Substitutions in an antibody Fv against a UPF0175 family protein

The target, a UPF0175 family protein: MRTIDVPSDVYDSIPVPEDEREDVLRRELAVSLYREGMLSFGTARELADLSRKEFHQLLGDRNVERHYTTEELADDLEYGQR

The starting Fv: VH: QVQLQESGPGLVKPSETLSLTCTVSGFFVGDAYNHWVRQAPGKGLEWLGVITPDGKTYYNTPFTSRLTISVDTSKNQFSLKLSSVTAADTAVYYCARKEKGGSPHWGQGTLVTVSS VL: EIVLTQSPDFQSVTPKEKVTITCRASQSVLDLLHWYQQKPDQSPKLLIKHALILESGIPSRFSGSGSGTDFTLTINSLEAEDAATYYCQQRYSFPYTFGQGTKLEIK

In silico complex, binder last:
């Protein structure tokens, strides 16, 4: 498990109660990294701890287009290296 | 599995203090966000407040002067005290417990009637 | 405080029909909107967390959608056991609040 240090004054200023804050940060990070093409659908979904259906719905609710071509290429590369 | 059980008097006289205890089984009480919620007969759910793992309390606005939520780590319990009660405080009282990144667990609820 | 307004307050429904319940927040709650089911004399049971995530053990006929201020709980094919009162809850800011409830009955 890896962690990221967040300055206390920054963390405390996030306008979400602490018992929900980590979940919000994890989901928004997953969506942002997927939107920017930094994570595949599967890896971003894993970060968000969601099913395929749930993550697809989350992306739709956030108006994020799915990057099918990137995922297909990544899958092909992994498969071909076997 | 985590289990929560509310306990306390079922009848409280007006102007007195309503006092309830939630006993937590399976997990340490101090590692979670411990909430109280109530429901007047035939009415909706009303969040009362929470005590956090670091001991901070947050109360719903109508209750800030009357409500105290506390934790007893030696008994693995958290408690509610509501002072100066009236008939309007008659309700089923639920305790609920949530860890960071977890789903809430609810007690069975206990009815408290405020009556002369 | 954030007010949650549910619609409808009451609905009488035929089994196997699709049921839609809405929850509107007075300001954005992001996706920190949750749905509960409550049967008579029982504690609330979490159905949907974070607007769209199905809680473990909940039948797949239940689903949630929305973000910001407008949220929907859907029961795709109503079963008799789904007769209950449904509440939305926001956990975006203290004080946490619930909607007024939607009672479903079976015709």
């Amino acid at each position: 498990m890896r962690t990221i240090d967040v300055p206390s004054d920054v963390y405390d200023s996030i306008p979400v109660p602490e018992d929900e804050r980590e979940d919000v940060l994890r989901r928004e990070l997953a969506v942002s990294l997927y939107r920017e093409g930094m994570l595949s659908f599967g890896t971003a979904r894993e970060l968000a701890d969601l099913s395929r259906k749930e993550f697809h719905q989350l992306l739709g609710d956030r108006n994020v287009e799915r990057h099918y071509t990137t995922e297909e290429l990544a899958d092909d590369l992994e498969y071909g290296q076997r | 599995q985590v289990q929560l059980q509310e306990s306390g008097p079922g009848l409280v006289k007006p102007s007195e203090t309503l006092s309830l205890t939630c006993t937590v089984s399976g997990f340490f009480v101090g590692d979670a966000y411990n909430h109280w919620v109530r429901q007047a007969p035939g009415k909706g759910l009303e969040w009362l407040g929470v005590i956090t793992p670091d001991g901070k309390t947050y109360y719903n606005t109508p209750f800030t002067s009357r409500l105290t939520i506390s934790v007893d780590t030696s008994k693995n319990q958290f408690s509610l005290k509501l002072s100066s009660v009236t008939a309007a405080d008659t309700a089923v009282y639920y305790c609920a417990r949530k860890e960071k990144g977890g789903s809430p667990h609810w007690g069975q609820g206990t009815l408290v009637t405020v009556s002369s | 405080e954030i007010v949650l307004t549910q619609s409808p307050d009451f609905q009488s429904v035929t089994p196997k029909e699709k049921v839609t319940i809405t929850c509107r927040a007075s300001q954005s709650v992001l996706d920190l909107l949750h749905w509960y089911q409550q049967k008579p004399d029982q504690s609330p049971k979490l159905l949907i967390k974070h607007a769209l995530i199905l809680e473990s053990g909940i039948p797949s006929r239940f689903s949630g959608s929305g973000s910001g201020t407008d949220f929907t709980l859907t029961i795709n094919s109503l079963e008799a056991e789904d007769a209950a009162t449904y509440y939305c809850q926001q956990r975006y800011s203290f004080p946490y609040t619930f909607g007024q409830g939607t009672k479903l009955e079976i015709k």

Binder residues carry a VH or VL label and are numbered sequentially along each chain, while unlabelled residues belong to the target. The site was largely acidic. A nonpolar loop, P15 to P17, led into a helical stretch bearing E18, D19, E20, E22, D23, V24, R27 and E28. A second region comprised loop residues D49 and L50 and helical residues E54, Q57, L58, D61 and R62. All structures and changes in binding were computed rather than measured. Each variant was compared with its parent, the best design up to that point.

VL Y92F was classified as neutral for predicted affinity. In CDR-L3, the tyrosine had rested against target V16, whereas phenylalanine only grazed P15, V16 and P17. The hydroxyl appeared to contribute little, and the parent was kept.

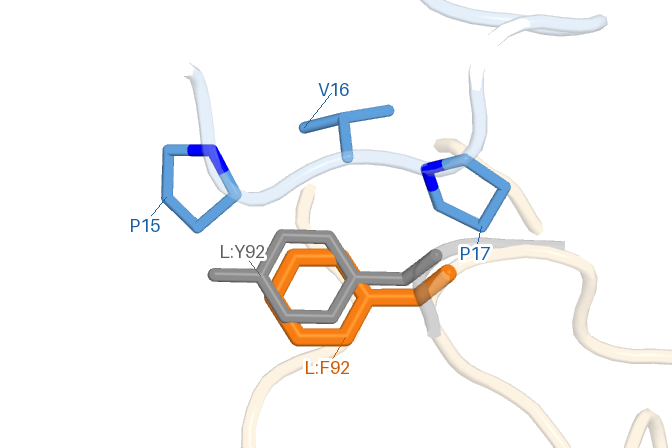
VL Y92F is shown with the old side chain in gray, the new one in orange and target P15, V16 and P17 in blue. Each close-up shows one of several predicted models, with close polar atoms joined by dashes; some don't hold up in repeat predictions, and the text doesn't count them.

As a result of VL Y96R, predicted affinity decreased. This CDR-L3 tyrosine had lain against target P17 and hydrogen-bonded to D19. Arginine might seem a natural partner for D19, but the variant could not be placed reliably on the target, so no contacts explained the loss. Tyrosine stayed.

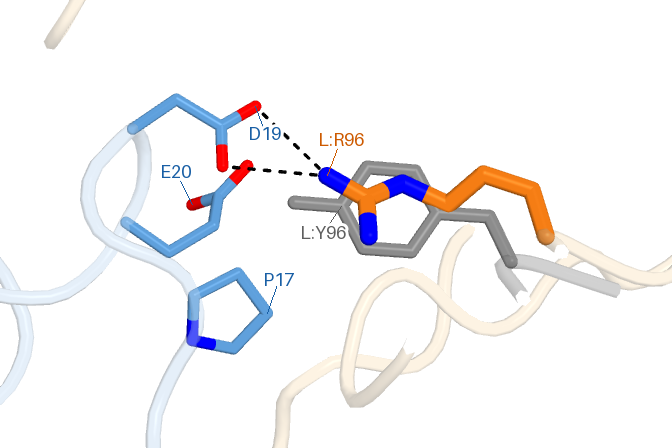
VL Y96R is shown with target P17, D19 and E20.

Against the parent, VL I53K was predicted to bind more strongly. In CDR-L2, isoleucine had touched target L50 and E54. Lysine kept contact with L50 and reached D49, forming a salt bridge and a hydrogen bond to its backbone. A long aliphatic stem with a positive tip plausibly suited this mixed nonpolar and acidic patch. Nearby, VL L52 gained contact with L50 and VL S65 with Q57, while VL G64 lost its backbone hydrogen bond to Q57. This variant became the parent.

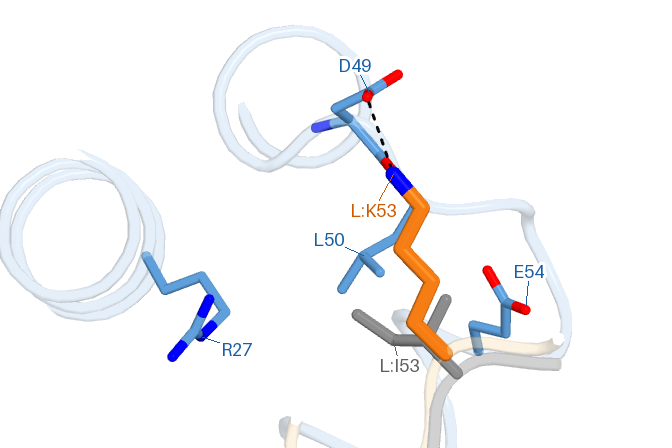
VL I53K is shown with target R27, D49, L50 and E54.

VL F94Y was expected to leave affinity intact. Phenylalanine at this CDR-L3 position had no persistent target contact in the parent, and tyrosine settled against P17. Aromatic rings often pair well with proline, but the contact brought no clear gain, and the substitution was not adopted.

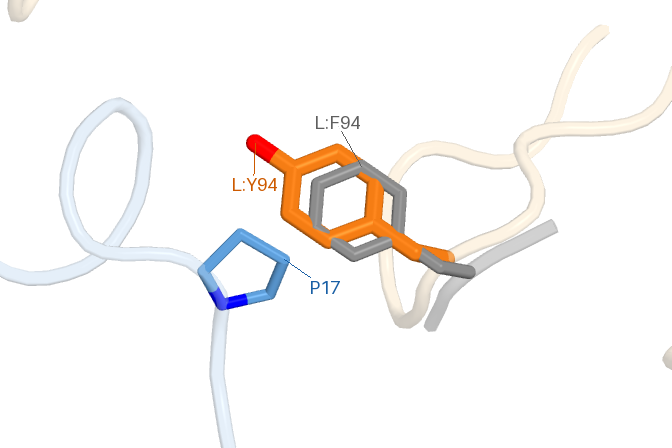
VL F94Y is shown with target P17.

According to the prediction, VL Y92F, now alongside VL K53, made the binder no better or worse at holding the target. Either ring lay against target V16, again suggesting a dispensable hydroxyl. A close approach between the negative charges of VL D31 and target E28 disappeared without evident benefit. The parent stood.

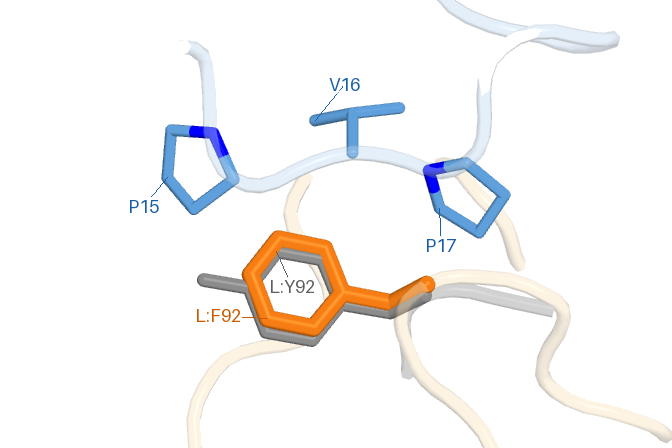
VL Y92F is shown with target P15, V16 and P17.

The pair VL V29I + VL F94Y was classified as affinity-enhancing in the prediction. Neither valine nor isoleucine at VL position 29, in CDR-L1, engaged the target consistently. The new tyrosine again met P17, while VH K98 lost its hydrogen bond to the backbone of D19. Isoleucine may have adjusted its loop from within, but it was never tested alone, so the gain belonged to the pair. Both were carried forward.

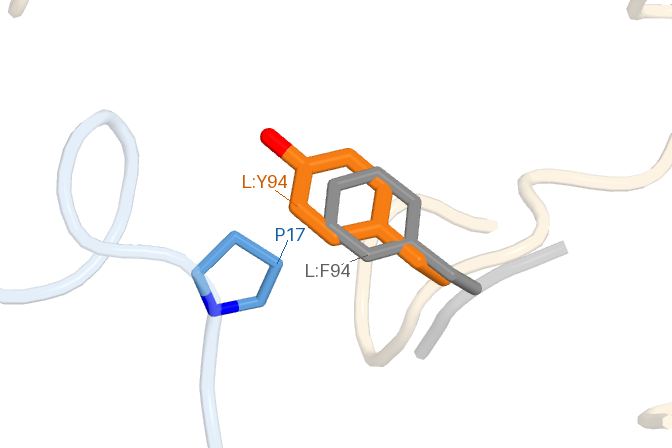
VL F94Y, one substitution of the pair, is shown with target P17.

With VL L32F, predicted affinity fell sharply. The CDR-L1 leucine had nestled among target V16, E20 and V24, and the variant gave no dependable model of the complex. The space may have been too tight for a rigid ring, though no new contacts were available to confirm this. Leucine was retained.

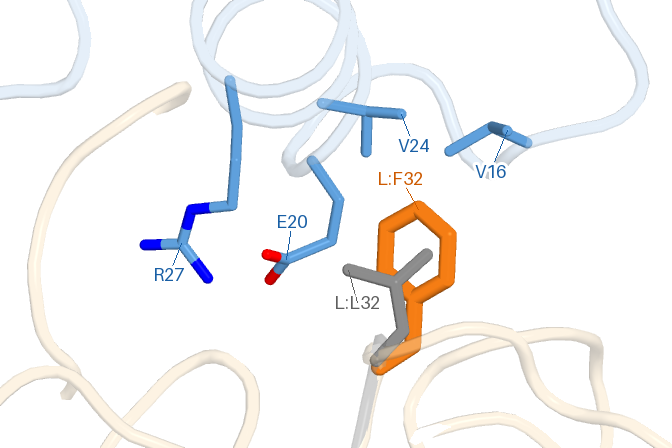
VL L32F is shown with target V16, E20, V24 and R27.

VL L52G and the parent were about equivalent in computed binding. The CDR-L2 leucine had spanned target L50, E54, Q57 and L58, whereas glycine merely brushed E54. The contacts did not explain why losing so much packing cost so little. The parent was unchanged.

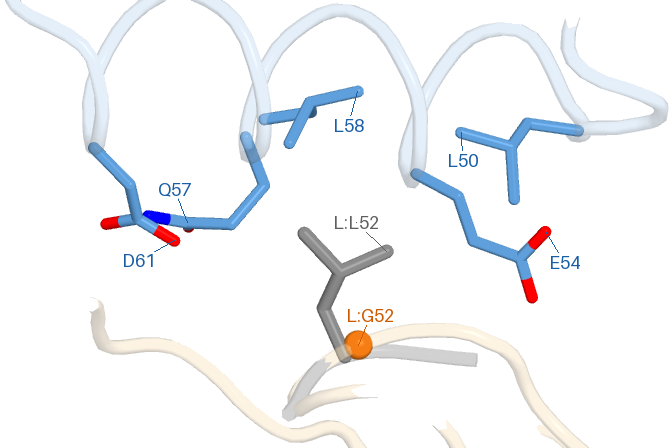
VL L52G is shown with target L50, E54, Q57, L58 and D61.

VL Y96L was expected to raise affinity for the target. Tyrosine had touched target P17 in this parent, yet leucine made no lasting contact, so the gain had no direct explanation at the interface. Given the earlier loss with arginine, a smaller nonpolar residue may have fitted better within the Fv. Leucine was carried forward.

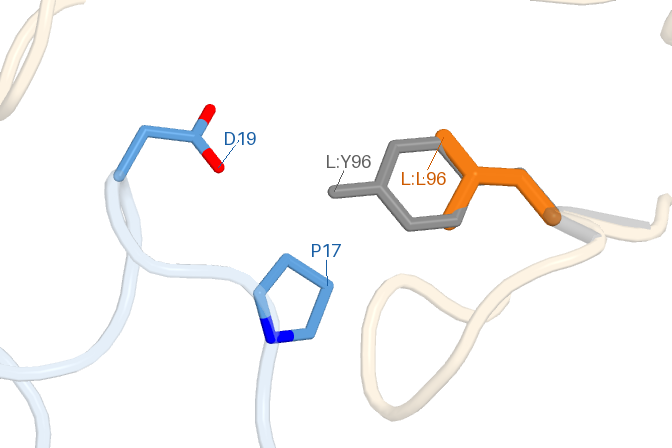
VL Y96L is shown with target P17 and D19.

According to the prediction, VH Y33R + VL Y94R made the binder far worse at holding the target. VH Y33, in CDR-H1, had hydrogen-bonded to E18 and leaned on D19; arginine stayed against D19 and formed salt bridges with both. VL R94 kept the tyrosine's contact with P17 and added a salt bridge to E18. Burying charges means stripping away their water, a cost the new bridges may not have repaid. Neither substitution could be blamed alone, and both were dropped.

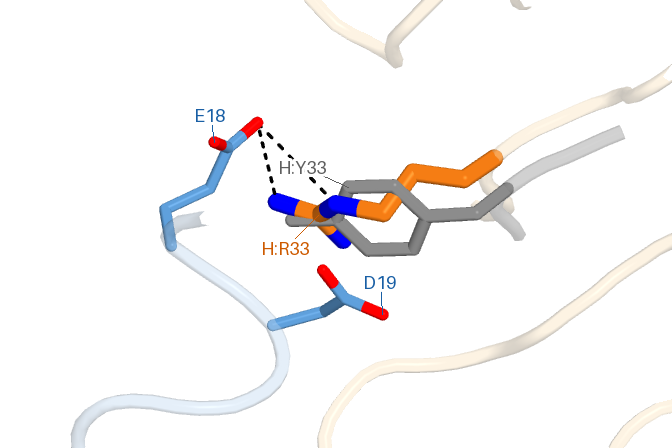
VH Y33R, one substitution of the pair, is shown with target E18 and D19.

The prediction classed VL L30I as affinity-enhancing. In CDR-L1, leucine had scarcely reached target V24, whereas isoleucine fitted against V24 and E28. VL Y92 also gained contact with P15. Branching closer to the backbone probably matched the helix surface better, with no change in size or charge. This variant became the parent.

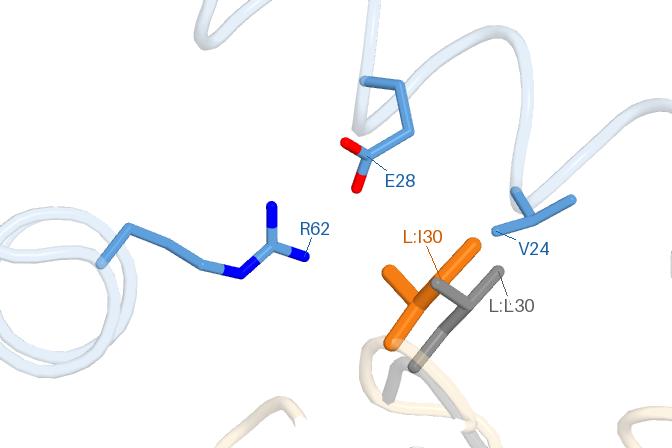
VL L30I is shown with target V24, E28 and R62.

As a result of VH K100N, modelled affinity decreased. The CDR-H3 lysine had run along target D19 and E22 and formed a salt bridge with E22. The shorter, neutral asparagine only skimmed E18 and D19, and VH D54 came close to the like charge of E18. A new salt bridge from VH K98 to E20 apparently did not compensate, and lysine stayed.

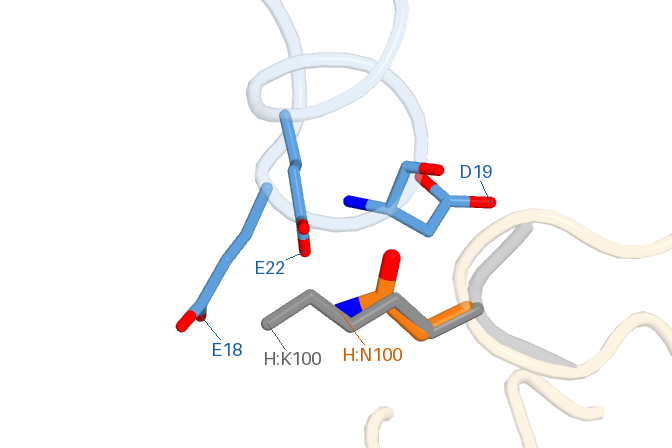
VH K100N is shown with target E18, D19 and E22.

Compared with the parent, VL R91T was weaker in predicted binding. The CDR-L3 arginine had formed salt bridges with target D19 and E20. Threonine still touched E20 and hydrogen-bonded to it, but offered no charge. That was the likely cost, although other contacts shifted too, including the loss of those between VH K98 and D19. The variant was set aside.

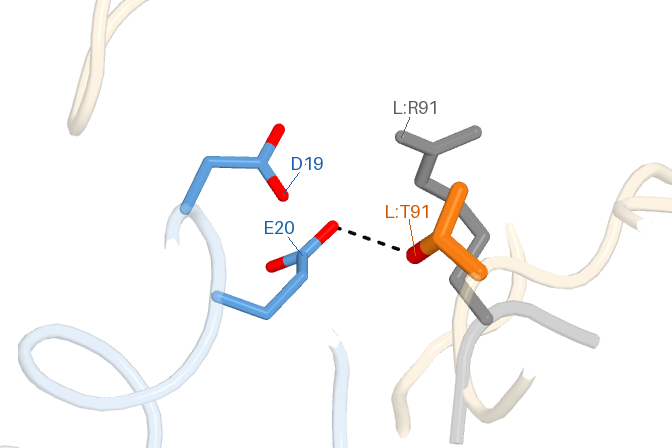
VL R91T is shown with target D19 and E20.

VL Y94L was expected to lower affinity greatly. Leucine touched target P17 as tyrosine had, so that contact alone did not explain the drop. Elsewhere, among other shifts, VL I30 lost V24, VL G64 lost Q57, and VL K53 switched from E54 to D49. Since phenylalanine and tyrosine had been comparable, a flat aromatic face may have been what mattered. Tyrosine was kept.

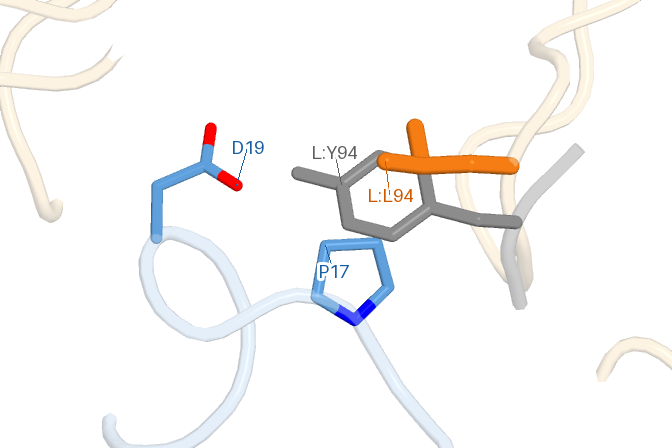
VL Y94L is shown with target P17 and D19.

In the prediction, VH Y33N left the binder's hold on the target about the same. Asparagine remained against target D19 and exchanged the tyrosine's hydrogen bond to E18 for one to D19, while VH K98 gained a salt bridge with E20. A small polar residue seemed able to stand in for the ring here. The parent was retained.

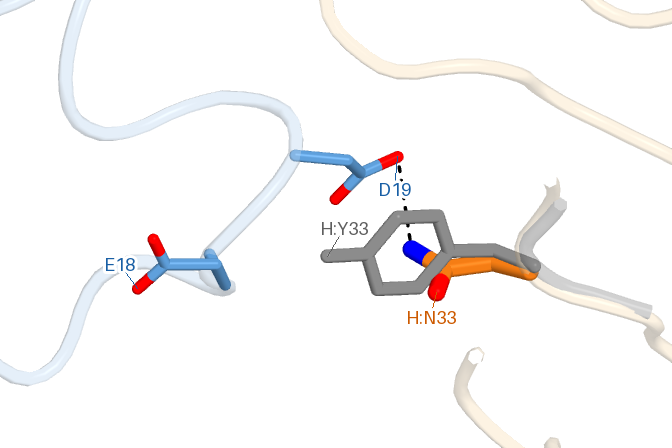
VH Y33N is shown with target E18 and D19.

VL R91K was classified as affinity-neutral in the computation. Lysine reproduced the arginine's salt bridges with target D19 and E20 and its packing on E20. VL Y92 gained a backbone hydrogen bond with V16 and VL S93 met P15, while VH K98 lost its hydrogen bond and packing with D19. Read beside the threonine variant, this suggested that a long, positive side chain was the requirement. Arginine stayed.

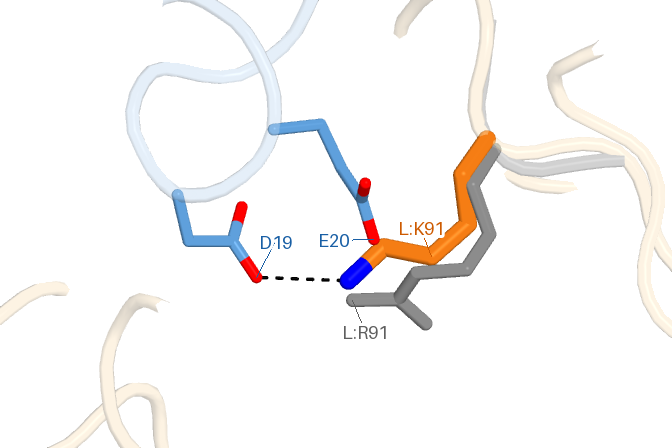
VL R91K is shown with target D19 and E20.

Following VH K98E, predicted affinity dropped steeply. This CDR-H3 lysine had held target D19 through packing, a salt bridge and a hydrogen bond to its backbone. Glutamate instead put a negative charge beside D19, making repulsion a likely cause. VL I30 also lost its contact with V24, and VL K53 its salt bridge with E54. The substitution was rejected.

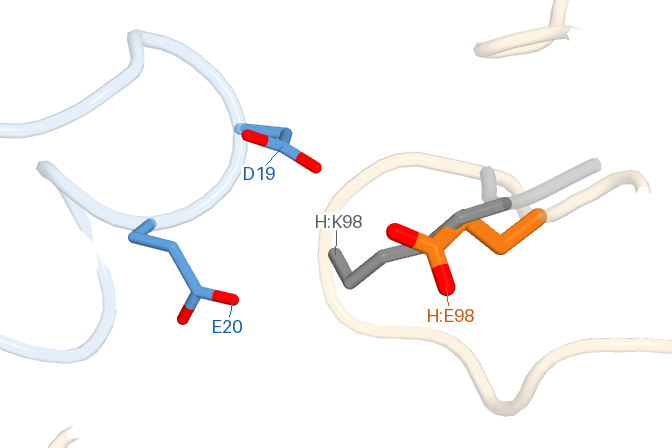
VH K98E is shown with target D19 and E20.

The best design overall carried VL V29I + VL L30I + VL I53K + VL F94Y + VL Y96L, with VH unchanged. It was predicted to bind far better than the start, and its interface was modelled with confidence.

Its sequence: VH: QVQLQESGPGLVKPSETLSLTCTVSGFFVGDAYNHWVRQAPGKGLEWLGVITPDGKTYYNTPFTSRLTISVDTSKNQFSLKLSSVTAADTAVYYCARKEKGGSPHWGQGTLVTVSS VL: EIVLTQSPDFQSVTPKEKVTITCRASQSIIDLLHWYQQKPDQSPKLLIKHALKLESGIPSRFSGSGSGTDFTLTINSLEAEDAATYYCQQRYSYPLTFGQGTKLEIK

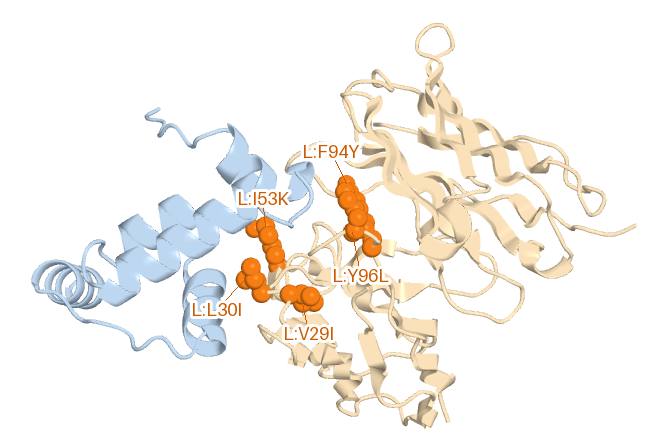
The whole final complex is shown with the target in pale blue, the binder in pale orange and the side chains that differ from the start as orange spheres.

For this target, the predictions favored long, positive side chains at particular places: lysine at VH 98 and VH 100 and arginine or lysine at VL 91, facing target D19, E20 and E22, and lysine at VL 53, near D49 and E54. They also favored closely fitted nonpolar contacts, with isoleucine at VL 30 and leucine at VL 32 around V24, and aromatic rings at VL 92 and VL 94 along P15 to P17. Leucine was preferred at VL 96 despite lacking a stable contact, and VL I29 helped in company with VL Y94. Asparagine at VH 33 and glycine at VL 52 were tolerated.

The predictions disfavored removing or reversing the positive charges facing D19 to E22, enlarging VL L32 to phenylalanine, and replacing the ring at VL 94 with leucine. Nor did the acidic surface reward positive charge everywhere, since arginine fared poorly at VL 96 and at VH 33 and VL 94 together.